User: The target is a SnoaL-like domain-containing protein from Pseudonocardiaceae.

Target sequence: MQTTVHRLYAALAAGDVPAAAAVLRPDAVLHVPGTHPLAGEHAGIPAILEFLSATRARSDAGERIDVLDVLDGRDHVAVYCRVRAERGPATLDNPTVHLLRLEDDRVAEIWFHNREQAPVDAFWSGR

Starting nanobody, numbered sequentially: QVQLQESGGGLVQAGGSLRLSCAKSGRDFSIIVMGWFRQAPGKEREFVAAIIWISGTTNYADSVKGRFTILRDKGMNTAYLQMNSLEPEDTAVYYCAALGYDEDEDDNELFWGQGTQVTVSS

Predicted starting complex, target first:
């Protein structure tokens, strides 16, 4: 398992915002697919942190990520995981791959490749 | 270098309030986020609160939500933690942390304060 990726997901699980931000490149970009309000390009650390805050604002307790496997490549790491969230009776259980591009042992880009996009759009578009 | 100076800790009765402050000084860099962590005896350091510097957006651990408020003064490069309705379980050393961007190195740096003791008596 790539040490930088381990540190990122450990920080996210602990809610450790400074630690999560510290493993990102200053110009890191998060690409969120879909048509929901949180979708799009989040460029730079402040914007990525605002995305994380928005998921907490639109759910009971934010996202929980169960990492299932980490596949190391030359410049990319694929994190196979399940992302869960709740809003009252509404639930998200999203099998997904987070593709991470690393640069200088920091995360430079992130893409979410969801198995099914429609449930993700429905959850984040709801109240 | 960059220095984080915490102050405002001390002894307080349960139900009381304290305000911690953390002032950044030294080498100039752009603050991205400042936050507070705490470590009780025999326990791991845990996240308490953070504030995104430019926007003012805040995030809190569930255990302190509604009781603690993080604030910032951008002009003074200072973060504050207002702690109300304190409980004995809040007893810990409280650490300030700051992540900033160093344009000369084109990199982020994470700094920690030395800690300030908060003791809540029953």

Expert: All structures and outcomes here are predictions, with no measured affinity behind them.

User: What does V33→L + E103→D + N108→A do to the binder?

Expert: It is far inferior by the score, and no reliable complex is predicted. In the parent sequence, V33 in CDR1 rests against target P18 and L49, while E103 in CDR3 has no lasting contact. N108, also in CDR3, touches target P26 and hydrogen-bonds to the L24 backbone. Alanine cannot make that side-chain bond, which may explain the drop.

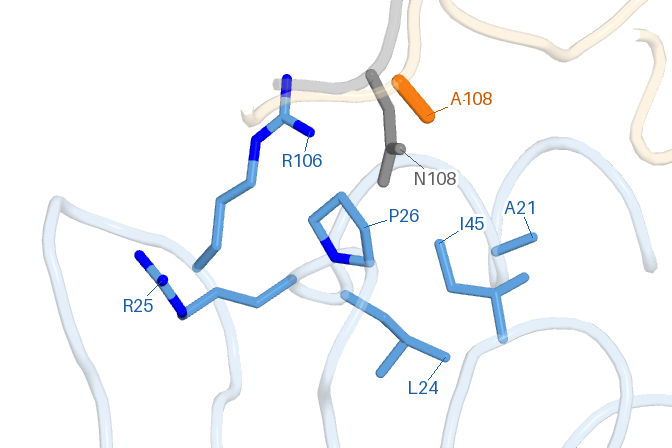
N108→A near target L24 and P26, with the old side chain gray, the new one orange and target residues blue. In every panel, a dashed line is a polar contact in that particular model; the description keeps to bonds found in a majority of the models.

User: And A50→K + L99→S + Y101→N?

Expert: By the score this is far inferior, with no dependable placement. A50 in CDR2 grazes target V17, where lysine may be too long. In CDR3, L99 covers target A21 and A22, and Y101 lies against P26. Smaller polar residues probably forfeit that hydrophobic contact.

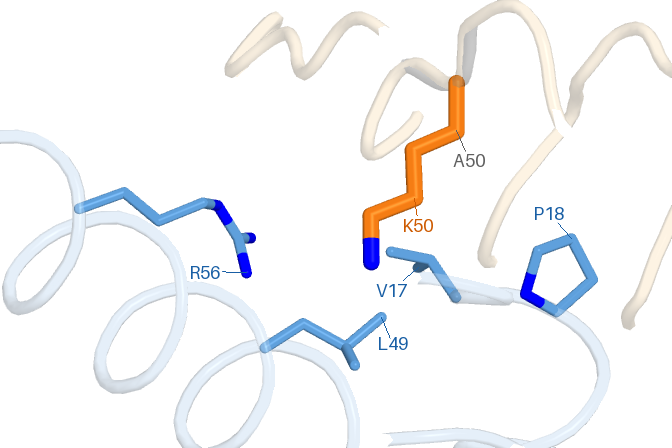
A50→K, overlaid on the parent's pose, near target V17 and P18.

User: How about Y101→F + D107→E + N108→D?

Expert: The variant is far inferior by the score, and its position is uncertain. The changes look conservative, but glutamate lengthens the side chain that forms a salt bridge with target R106. Aspartate also lacks the donor N108 offers the target's L24 backbone, and phenylalanine removes a hydroxyl near P26. Any of these could matter.

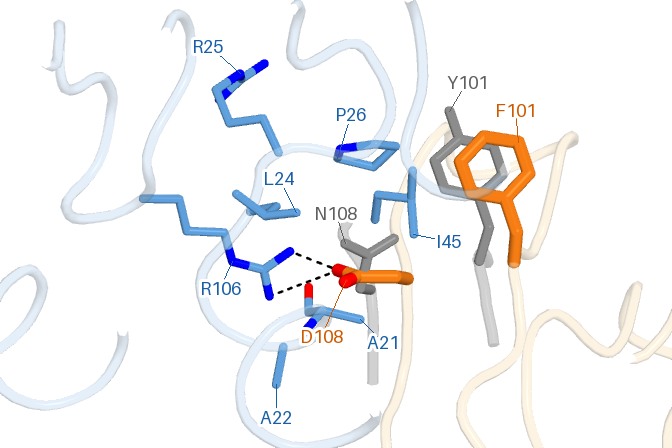
N108→D and Y101→F near target L24, P26 and R106.

User: What happens with I52→V + D106→K?

Expert: The pair is far inferior by the score and yields no trustworthy pose. I52 in CDR2 leans on target L49 and E50, which valine may reach less well. D106 in CDR3 sits at the edge of target R25 and P26, where lysine could be repelled by the arginine.

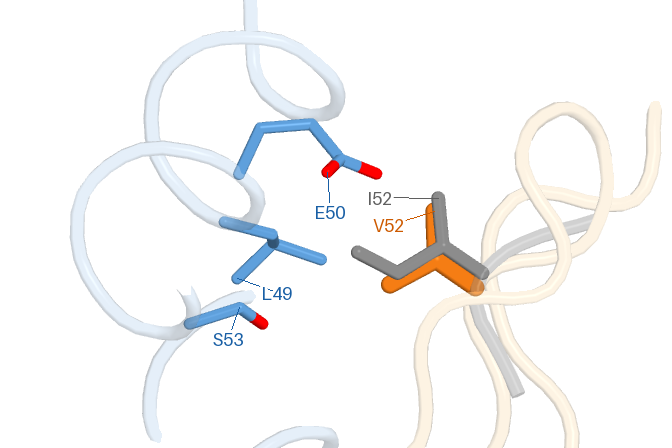
I52→V near target L49, E50 and S53.

User: And I32→L + D106→T?

Expert: Far inferior by the score, with the docking unresolved. I32 in CDR1 meets target I45, and leucine branches differently, perhaps fitting less well. Threonine removes a negative charge near target R25.

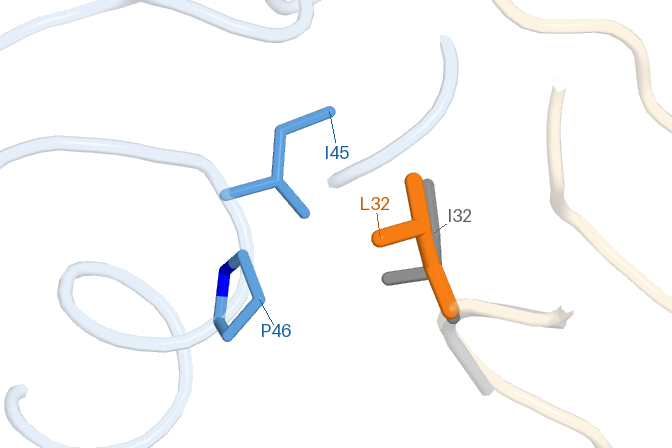
I32→L beside target I45 and P46.

User: What about G100→L + D107→T?

Expert: This is far superior by the score and becomes the parent sequence. Neither residue at CDR3 position 100 holds a steady contact, and T107 gives up the salt bridge, merely brushing target P26 and R106. Elsewhere, binder I52 gains contact with target P46, and N108 a hydrogen bond to R106. Replacing flexible glycine may settle the loop, though the step does not separate the two changes.

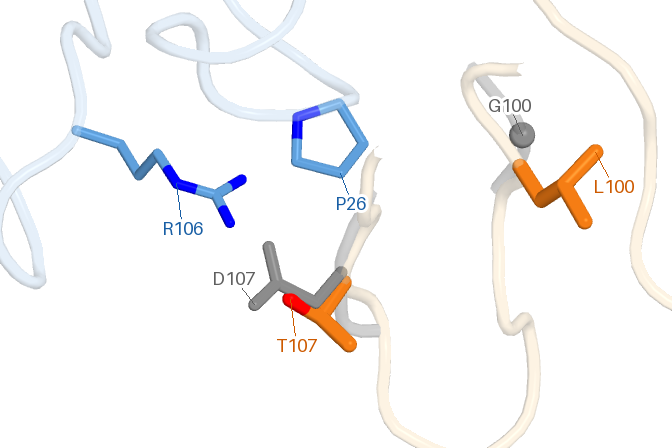
D107→T and G100→L with target P26 and R106.

User: How does I32→L + T57→I fare?

Expert: It comes out far inferior by the score. L32 still touches target I45. In CDR2, I57 stays against target E50 but loses threonine's hydrogen bond to it. A carboxylate probably prefers the hydroxyl, although I32→L may share the blame.

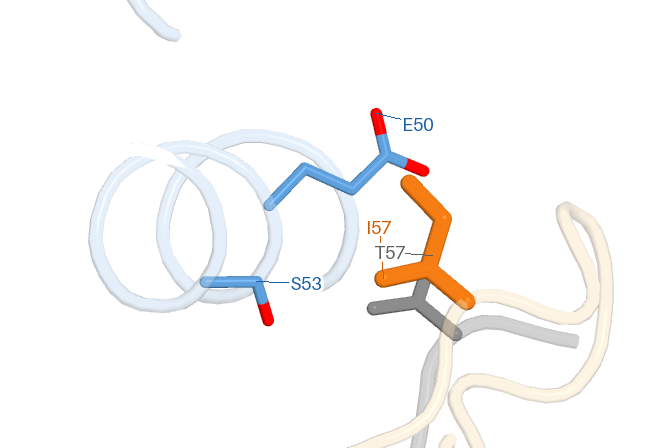
T57→I near target E50 and S53.

User: And I32→D + N108→M + L110→I?

Expert: By the score it is far inferior, and no convincing complex emerges. Aspartate brings charge to a position facing hydrophobic target I45. Methionine lacks the amide of N108, which hydrogen-bonds to target L24 and R106. L110 in CDR3 only skims target P18, so its change seems the less likely cause.

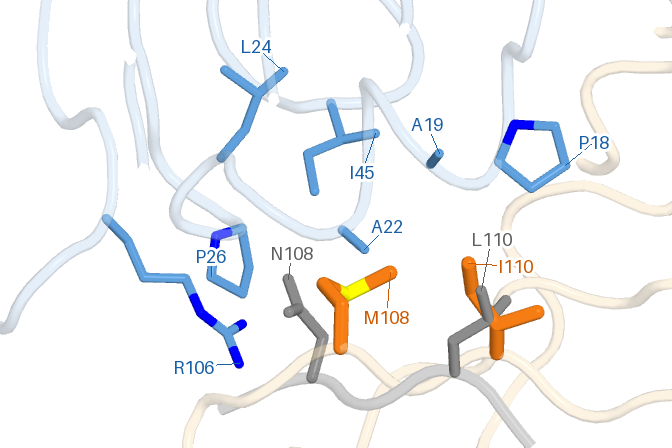
N108→M and L110→I near target P18, L24, P26 and R106.

User: What does I52→K + D106→Y + N108→W give?

Expert: A variant far inferior by the score, which cannot be placed reliably. Lysine replaces a hydrophobic side chain spanning target P46, L49 and E50. Tyrosine removes the salt bridge D106 now makes with target R25, and tryptophan may crowd the site beside L24 and P26.

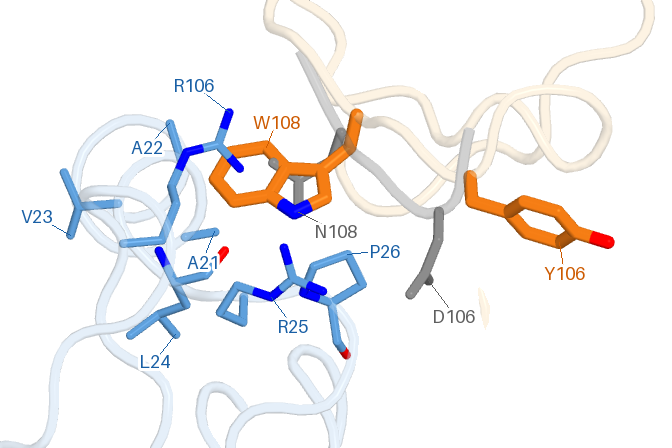
N108→W and D106→Y, overlaid on the parent's pose, near target L24, R25 and P26.

User: And I54→S + T107→D?

Expert: That is superior by the score, so both changes enter the parent sequence. D107 restores the salt bridge to target R106, and binder D106 gains a backbone hydrogen bond to R25. In CDR2, S54 lightly touches target P46, where isoleucine had no stable contact. The restored charge pair plausibly helps, which suggests the earlier gain owed more to G100→L than to threonine.

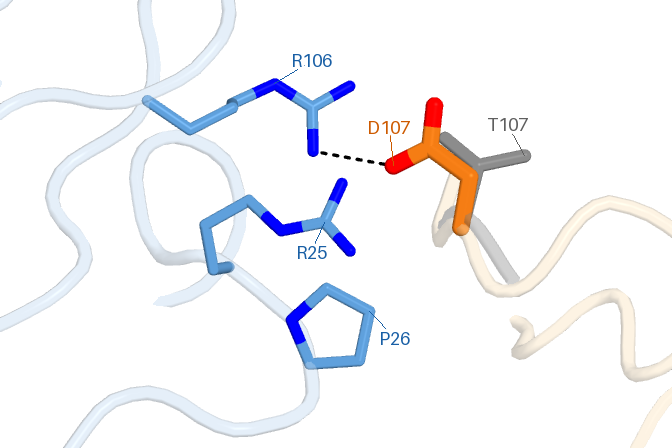
T107→D near target R25, P26 and R106.

User: What about Y101→S + N108→D + L110→P?

Expert: The result is far inferior by the score, with no credible pose. Serine removes the ring lying against target P26, and aspartate adds charge beside that same proline. L110 only grazes target P18 and A22, but proline there could distort CDR3.

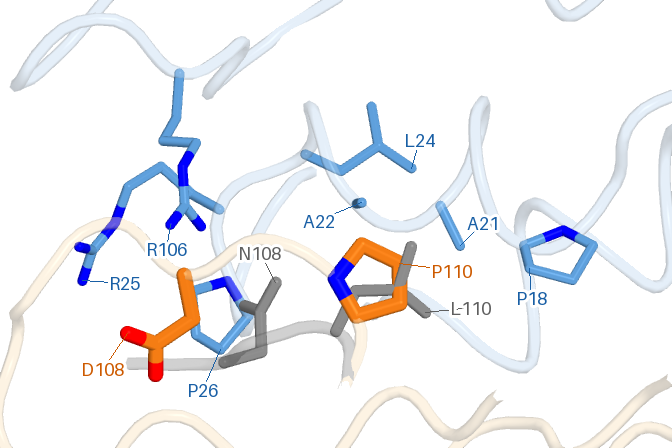
N108→D and L110→P, overlaid on the parent's pose, near target P18, A22 and P26.

User: And D106→A + N108→Y + L110→V?

Expert: This too is far inferior by the score. A106 loses the salt bridge and backbone hydrogen bond to target R25. Y108 touches target P26 and I45 but drops the backbone bond to R106. V110 meets target P18, and binder D107 gains P26. Meanwhile binder I32, F47 and A50 lose contact with target I45, P18 and V17 respectively. The added packing apparently cannot offset these losses.

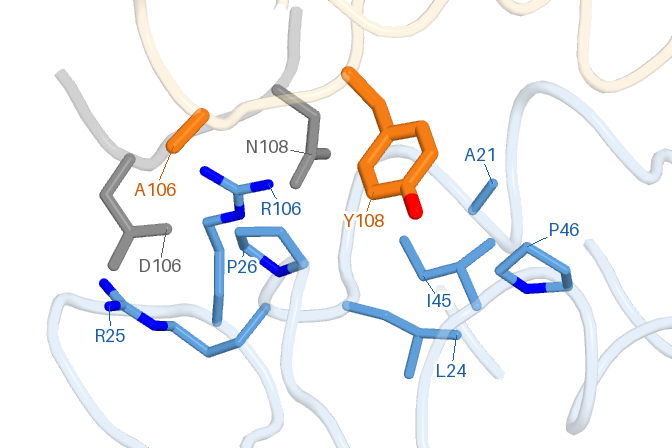
N108→Y and D106→A near target R25, P26, I45 and R106.

User: How about D107→G + N108→R?

Expert: By the score the pair is far inferior, and the binding mode is unclear. Glycine removes the salt bridge to target R106, while arginine puts positive charge near both R106 and R25. Since the design with T107 fares well without that bridge, repulsion or a loosened loop may matter more.

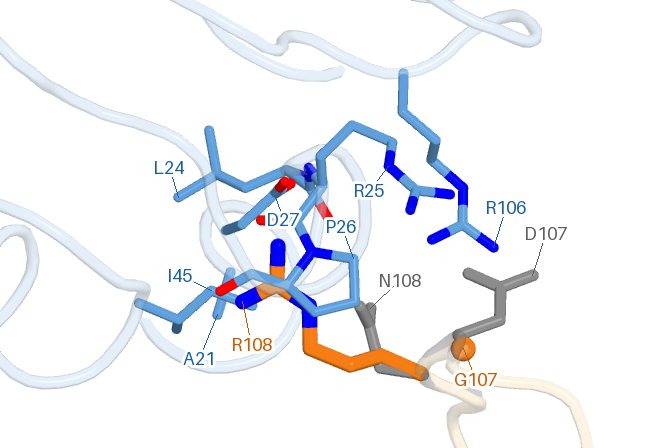
N108→R and D107→G, overlaid on the parent's pose, near target R25, P26 and R106.

User: And S54→R + L99→Y?

Expert: Far inferior by the score, without a well-defined complex. S54 only brushes target P46, whereas L99 sits against target A21 and A22. Tyrosine may be too bulky there, though the arginine could also contribute.

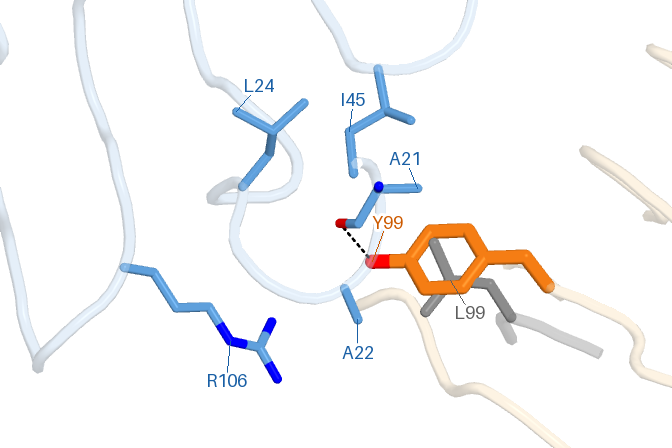
L99→Y near target A21, A22 and I45.

User: What does F29→L + V33→L + D106→N do?

Expert: It is superior by the score and is carried forward. Position 29 in CDR1 has no steady contact before or after, and L33 keeps valine's contact with target P18. N106 retains the backbone hydrogen bond to target R25 and loses the salt bridge, which binder D107 takes over. Binder A50 loses contact with target V17. These contacts do not clearly explain the gain, but they show that V33→L, also present in the first step, can be tolerated.

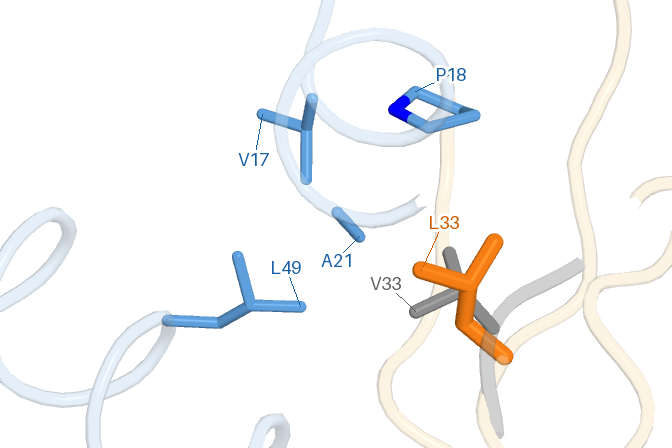
V33→L near target P18 and L49.

User: Which design is best overall?

Expert: The one carrying F29→L + V33→L + I54→S + G100→L + D106→N. It is far superior to the start by the score, and its interface is predicted with confidence.

Final sequence: QVQLQESGGGLVQAGGSLRLSCAKSGRDLSIILMGWFRQAPGKEREFVAAIIWSSGTTNYADSVKGRFTILRDKGMNTAYLQMNSLEPEDTAVYYCAALLYDEDENDNELFWGQGTQVTVSS

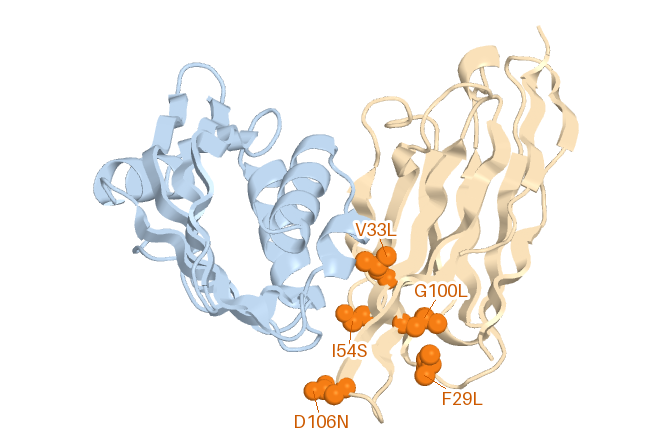
The final complex, with the target pale blue, the binder pale orange and changed side chains as orange spheres.

User: What does this target want from a binder?

Expert: The predictions favor hydrophobic cover for its helices. Binder L33, A50 and framework F37 and F47 surround target P18, L99 and L110 cover A22, and I32 and I52 meet the patch of I45, P46 and L49. Alongside, the hydroxyls of binder S55 and T57 hydrogen-bond to target E50, and N59 bonds to S53.

At the target's loops, they favor binder Y101 against P26, an acidic D107 between R25 and R106, and N108 bonding to the L24 backbone. Aspartate or asparagine suits binder position 106, and leucine at 100 may help indirectly.

They disfavor positive charge near the target's arginines, charged or small polar residues at hydrophobic contacts, and extra bulk at binder position 99. Every variant replacing N108 is far inferior by the score. Because changes always come in groups, these preferences remain inferences.